Changing a minibinder against a Streptomycetaceae protein kinase

The target is a serine/threonine protein kinase from Streptomycetaceae, possibly just one domain of it.

Target sequence: MGDVGVDLIRLGAGDCGGRLRVLGRHRPGRSAYHDHLDAEVVVTSGFANGRLRLRLSPEDLDDWGAALGELGAGHDVRWLPGNEIRVEVDRRFSVPVPVVTVTDEEASASSVRVWLDVGDGWVEELRGRYLRVRETWPNEVVAGPRPRS

Starting binder: MTFREKVYYVLNKTKFVARQRGREELIPQPERKAMEILEKGKTMPEDDAFQQMVNYAKDFINAVRRASQ

The two are predicted to dock like this:
């Protein structure tokens, strides 16, 4: 609770891993961007490192919730348009070492891909982090009721 | 992927977990198993031999993870 933000994604048991940390509302206030969240992705290994700043819309967060359902069913997922974050469960071989790829298509036109050492129930842990993020920064910008015609 | 490529892929993931958990001394075990599996593939269906490699790797990974908690 003393951290700067809340981790939406935190994968990897050793020195090779990936993290997406939500930092807070992009523009605090009651604007159309009030519910957009600033986030930072860090991917590390002994060989490669990546760092990426993102802005997440409410629709992006809804899409991640859906992706977690697919991930729990044993399917690979791609989240954010342009393959910004791809998590592969390697279903072909059923070996419990998933792979994350983070791609920065805007500035660096580069990708970092790392294997992850995870524990049992890692998808359920991601779901818990998702719920914590949505509870911490609930959608607050609401369209007003439409008049009856 | 060829049979040989699949066996090495699974072996390398197995070795990766051992390294992440600080158990690099155990790596010769899955290396020997992979060589055994490649040899078995000469005298039995390759898919069956590969499944044995997968089952071994899962057990090894689970044991390493439990011991490192």
């Amino acid at each position: 609770m003393g951290d700067v933000g809340v981790d939406l994604i935190r994968l990897g048991a050793g020195d090779c891993g990936g993290r997406l940390r939500v930092l807070g509302r992009h523009r605090p206030g009651r604007s159309a961007y009030h519910d957009h969240l600033d986030a930072e992705v860090v991917v590390t290994s002994g060989f490669a490192n990546g760092r990426l700043r993102l802005r997440l819309s409410p629709e992006d967060l809804d899409d991640w919730g859906a992706a977690l359902g697919e991930l729990g069913a044993g399917h690979d997922v791609r989240w954010l348009p342009g393959n910004e974050i791809r998590v592969e469960v390697d279903r072909r071989f059923s070996v419990p070492v998933p792979v994350v790829t983070v791609t920065d298509e805007e500035a660096s036109a580069s990708s970092v891909r790392v294997w992850l050492d995870v524990g049992d129930g890692w998808v359920e842990e991601l779901r818990g982090r998702y719920l914590r993020v949505r509870e911490t920064w609930p959608n607050e910008v609401v369209a007003g009721p439409r008049p009856r015609s | 992927m060829t049979f040989r490529e699949k066996v090495y892929y699974v072996l390398n993931k197995t070795k990766f977990v051992a390294r992440q958990r600080g158990r690099e001394e155990l790596i010769p075990q899955p290396e020997r198993k992979a060589m055994e599996i490649l040899e078995k593939g000469k005298t039995m269906p390759e898919d069956d031999a590969f499944q044995q490699m997968v089952n071994y790797a899962k057990d090894f990974i689970n044991a390493v993870r439990r011991a490192s908690q």

All structures and binding effects here are computed, and only experiments could confirm them.

Problem: What does Y9→F + Q20→R, both in the binder's first helix, do to the starting design?

Solution: Computed binding holds about level, so the starting design remains the incumbent, the best so far. R20 trades glutamine's hydrogen bonds to target D15 and C16 for a salt bridge with D15. F9 has no hydroxyl to bond with target D90, and binder K13 loses its salt bridge there too. Gains and losses may cancel.

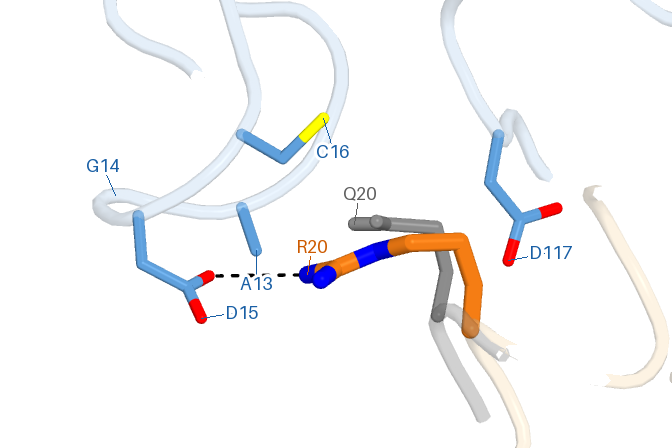
Q20→R near target D15, C16 and D117, with the old side chain gray, the new one orange and target residues blue. Throughout, dashed lines are the polar contacts of just the one model drawn; the text goes by what most predictions agree on, which may be fewer bonds.

Problem: How does the candidate Q20→Y + R65→E fare?

Solution: Computed binding goes down, and the incumbent stays. Y20 rests against target C16 and D117 without glutamine's hydrogen bonds. In helix 3, R65 had a salt bridge with target D117 and hydrogen bonds to the backbone of P96 and V118. E65 makes no lasting contact, plausibly because this acidic loop repels it.

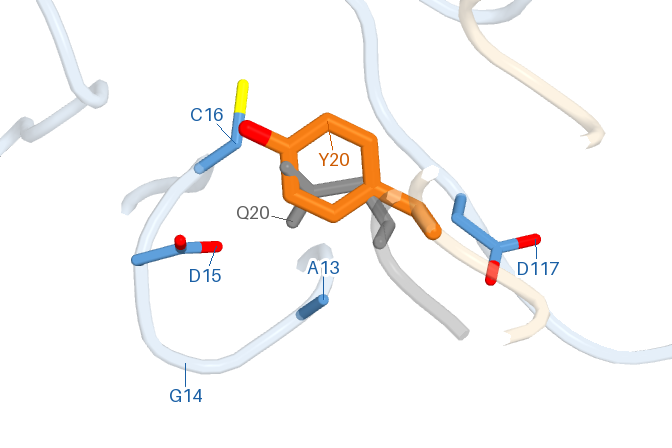
Q20→Y beside target D15, C16 and D117.

Problem: What happens with Q20→R + N62→Y?

Solution: Computed binding goes up, and this candidate becomes the incumbent. R20 again pairs with target D15. In helix 3, where N62 had no steady partner, Y62 lays its ring against target P96 and D120. Binder Y9 and K13 let go of target D90, so those contacts seem dispensable. The added ring surface may help, though neither change is tested alone.

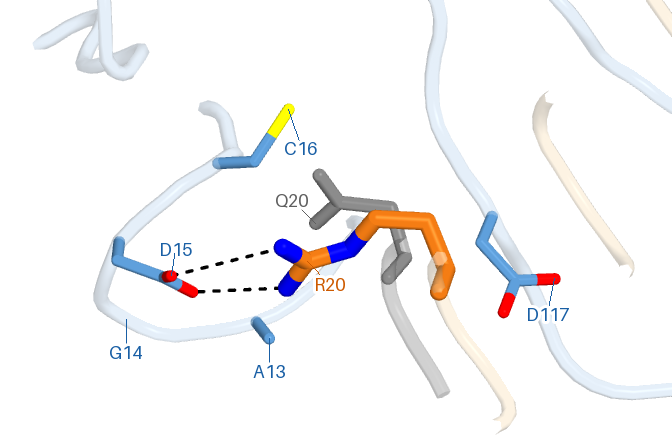
Q20→R with target D15, C16 and D117.

Problem: Where does R21→H + F50→W leave the binder?

Solution: It takes computed binding down and is dropped. At the end of helix 1, R21's salt bridge with target D117 becomes a hydrogen bond from the shorter, mostly neutral histidine. In helix 3, W50 touches target F93 just as F50 did. The lost charge pair is the likelier cost.

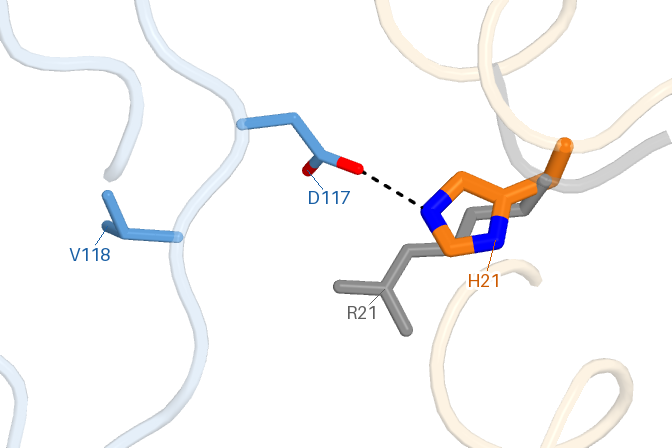
R21→H next to target D117 and V118.

Problem: What comes of N12→L + K13→R, two neighbors in helix 1?

Solution: Down goes computed binding, leaving the incumbent in place. L12 meets target W115, as N12 did. K13 lay across target V95, V97 and W115 and hydrogen-bonded to the V97 backbone. R13 loses that bond and the V95 contact, and brings its positive charge near target R113, which may repel it.

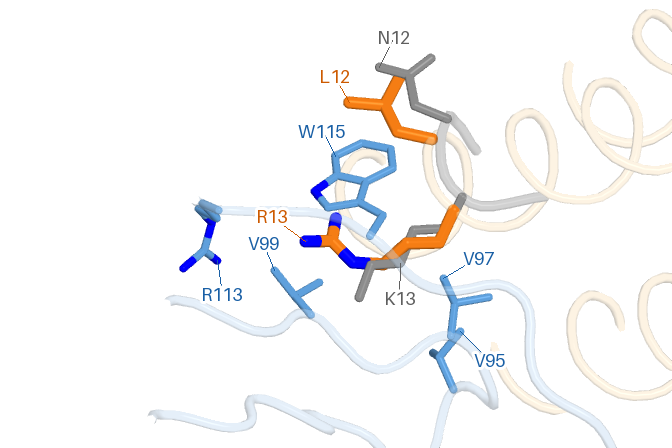
N12→L + K13→R among target V95, V97, R113 and W115.

Problem: How does K6→R + K13→L compare?

Solution: Computed binding hardly moves, and the incumbent is kept. R6, early in helix 1, preserves the contact with target F93. L13 covers target V95, V97 and W115 without the backbone hydrogen bond. This nonpolar patch apparently does not need lysine's charge.

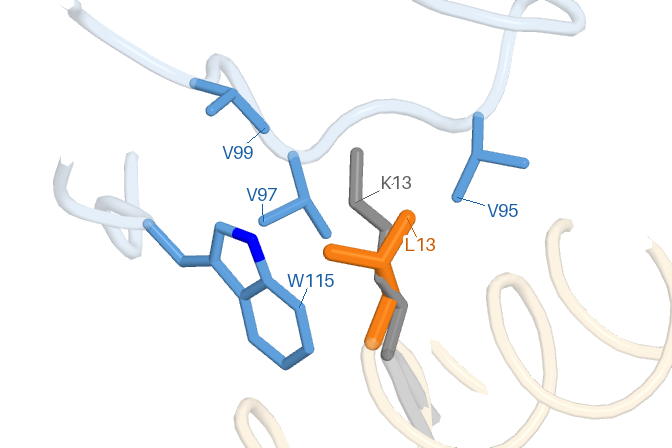
K13→L against target V95, V97 and W115.

Problem: What is the effect of F50→Y + R65→Y, both in helix 3?

Solution: Computed binding goes down sharply, so neither is kept. Y50 still touches target F93. Y65 gives up arginine's salt bridge and backbone hydrogen bonds and reaches only target G119, probably too little in return. The buried or exposed fate of Y50's hydroxyl could matter too.

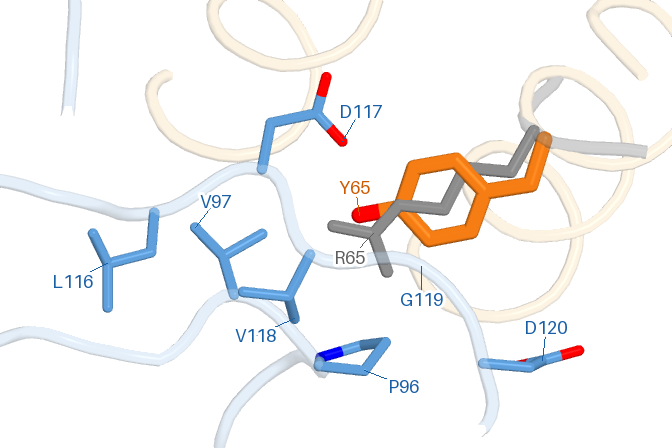
R65→Y near target P96, D117, V118 and G119.

Problem: What about F16→M + R21→Q in helix 1?

Solution: Computed binding goes far down, and the candidate is set aside. F16 had nestled among target C16, V97, W115, L116 and D117, while R21 paired with D117. The altered binder cannot be placed reliably, so its contacts are unknown. Losing a broad ring and a charge together may remove the interface's anchor.

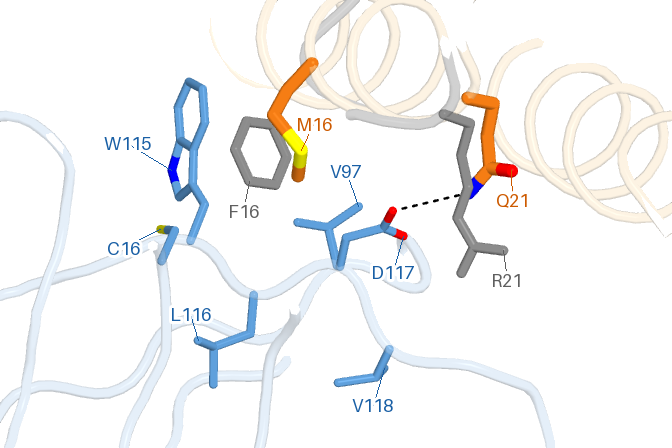
F16→M + R21→Q with target C16, V97, W115 and D117.

Problem: How does the binder respond to K13→F + R65→I?

Solution: Computed binding goes down steeply, and the incumbent stands. F13 spreads over target R92, V95, V97, V99 and W115, but binder F16 loses target C16. I65 only grazes target V118, G119 and D120, with none of arginine's polar bonds. Wider contact at 13 does not rescue the pair.

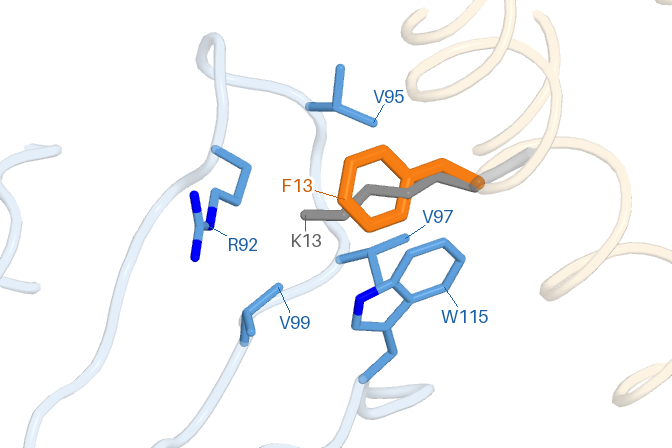
K13→F among target R92, V95, V97, V99 and W115.

Problem: What does R21→Y + E24→D bring?

Solution: This pair sends computed binding down and is discarded. Binder position 24, in helix 2, has no steady target contact either way. Y21 touches and hydrogen-bonds to target D117 but cannot form a salt bridge. Binder F16 also slips off target C16 and L116, suggesting that the ring unsettles its neighbors.

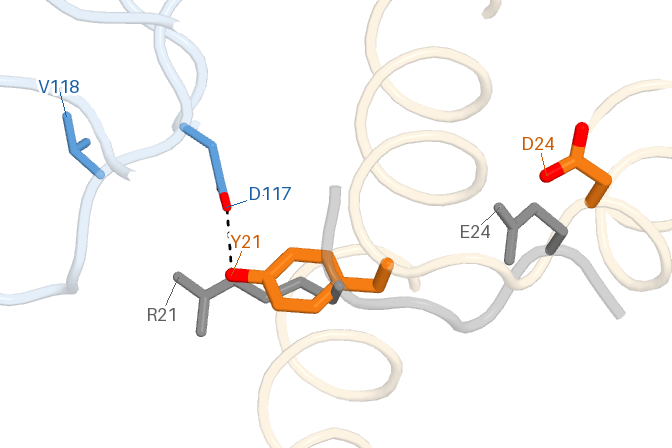
R21→Y + E24→D, shown with target D117 and V118.

Problem: What follows from R21→G + R65→M?

Solution: Computed binding goes down a long way, with the incumbent unchanged. Both arginines formed salt bridges with target D117, and neither replacement holds on to the target. Binder Y9 gains hydrogen bonds to target D90 and R92, but these apparently cannot make up for leaving D117 without either partner.

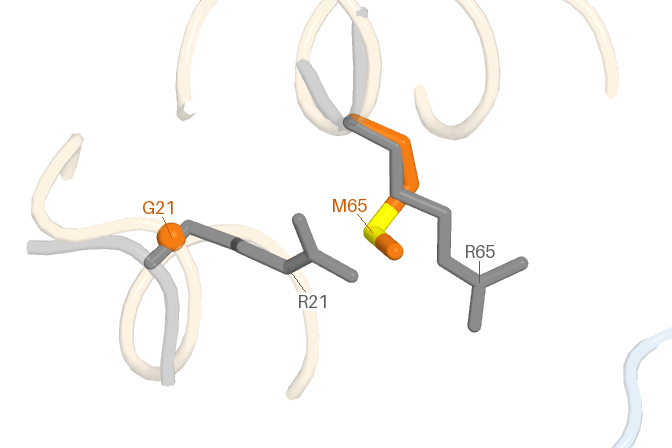
R21→G + R65→M, with the old binder laid onto the new pose and no target residue close enough to draw.

Problem: How does R20→Y + R66→E turn out?

Solution: Computed binding goes down, so both arginines stay. Y20 exchanges the salt bridge with target D15 and the contact with D117 for a touch on C16. In helix 3, R66 had paired with target D120, while E66 finds no partner. Both losses fit a preference for positive charge near these aspartates.

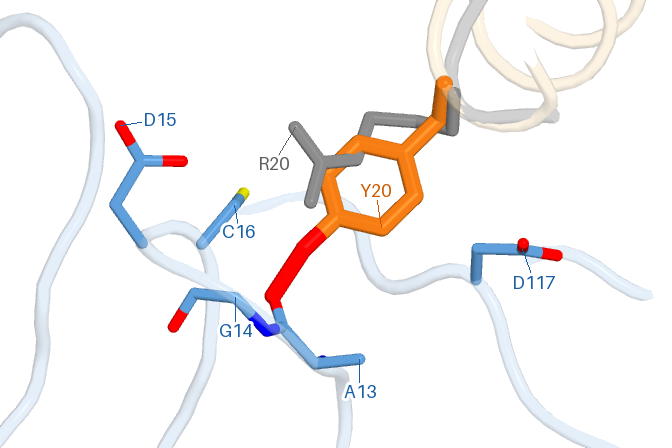
R20→Y beside target D15, C16 and D117.

Problem: What does the candidate N12→G + R65→W do?

Solution: Up goes computed binding, making this the new incumbent. W65 lies along target P96, V118, G119 and D120 and hydrogen-bonds to D117, offering both a broad surface and a donor. G12 scarcely reaches target W115, but binder Y9 now meets it, perhaps using the freed space. Either change could be responsible.

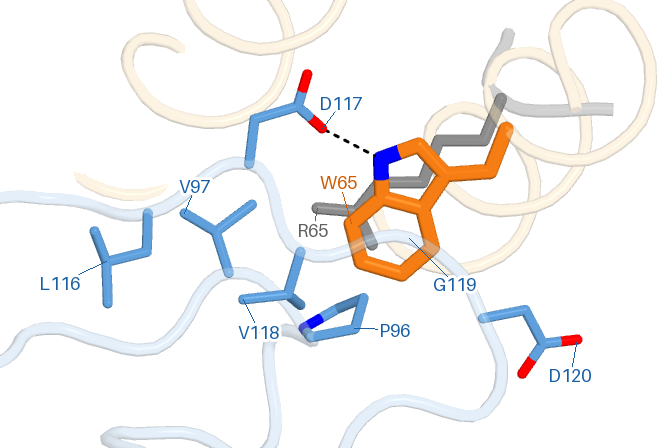
R65→W along target P96, D117, V118, G119 and D120.

Problem: What happens with E25→D + W65→R?

Solution: Computed binding is about the same, so the incumbent keeps E25 and W65. Position 25, in helix 2, makes no steady target contact. R65 restores its salt bridge with target D117 and its bonds to the P96 and V118 backbone. Arginine and tryptophan seem comparable here, hinting that G12 contributed to the previous gain.

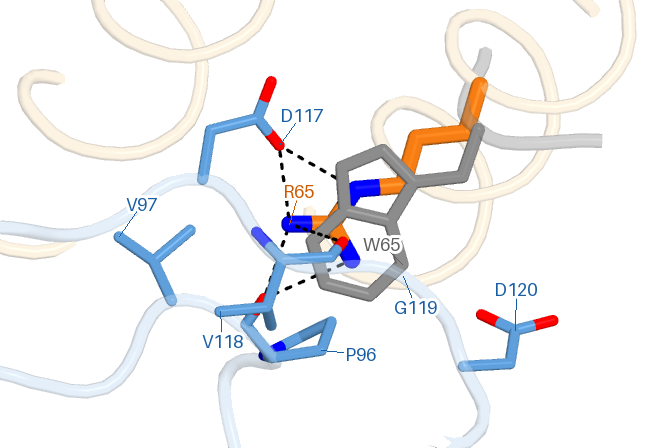
W65→R near target P96, D117 and V118.

Problem: How does R4→E + K13→Q, both in helix 1, perform?

Solution: Computed binding goes up, and the candidate takes over as incumbent. Q13 keeps target V95, V97 and W115, though not the backbone hydrogen bond. Binder V10 gains target F93, and binder A57 gains V95. A neutral side chain may settle more easily on this patch, but leucine brought no gain in its own pairing. Position 4 has no steady target contact before or after, so the contacts leave its role unexplained.

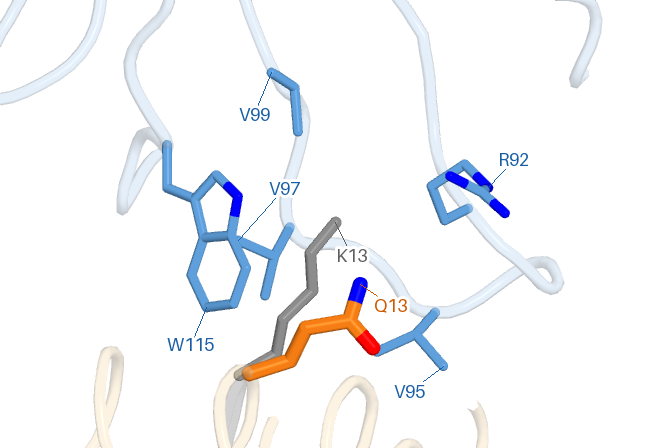
K13→Q against target V95, V97 and W115.

Problem: What is the result of Y9→L + G12→W?

Solution: Computed binding goes down, and the incumbent remains. L9 keeps target F93 and W115 but loses R92, and binder M1 leaves F93. W12 touches target W115 more fully than glycine did, yet may crowd the spot. Leucine at 12 was also part of a losing pair.

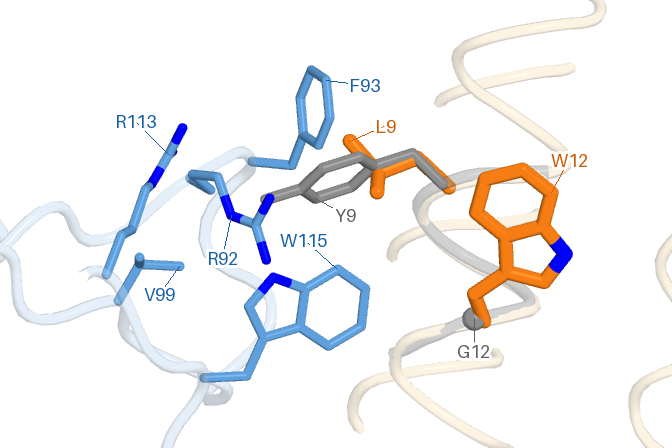
Y9→L + G12→W among target R92, F93, R113 and W115.

The best design overall carries R4→E + N12→G + K13→Q + Q20→R + N62→Y + R65→W. Its predicted binding is far better than the starting design's, and its interface is modelled with confidence.

Final binder: MTFEEKVYYVLGQTKFVARRRGREELIPQPERKAMEILEKGKTMPEDDAFQQMVNYAKDFIYAVWRASQ

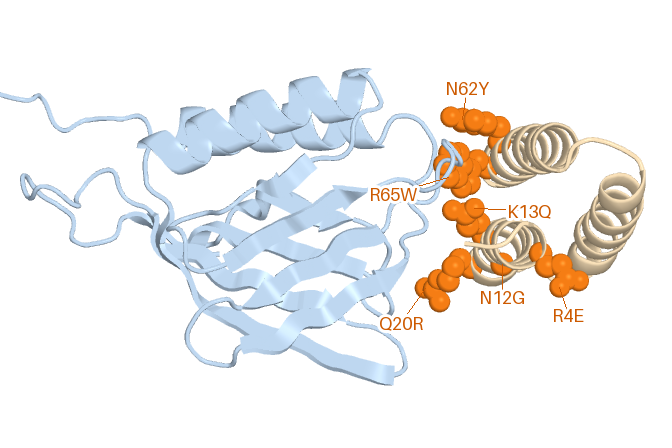
The whole final complex, with the target pale blue, the binder pale orange and side chains that differ from the start as orange spheres.

The predictions favor a binder that covers the target's nonpolar patch with helices 1 and 3. Binder F16 sits centrally against target V97 and W115, Y9 spans R92, F93 and W115, and V10, F50, A57, I61 and Y62 cover F93, V95 and P96. Position 13 does well with neutral glutamine and seems to tolerate leucine, while position 12 appears to prefer staying small.

Facing the acidic loops, the predictions favor arginine at binder 20 for target D15 and at 21 for D117, with tryptophan or arginine at 65, both able to grip the loop and bond to D117. They argue against replacing R21 or F16, tyrosine at 20, arginine at 13, glutamate at 65 or 66, and tyrosine, isoleucine or methionine at 65. Since every change came in a pair, each of these preferences is an inference.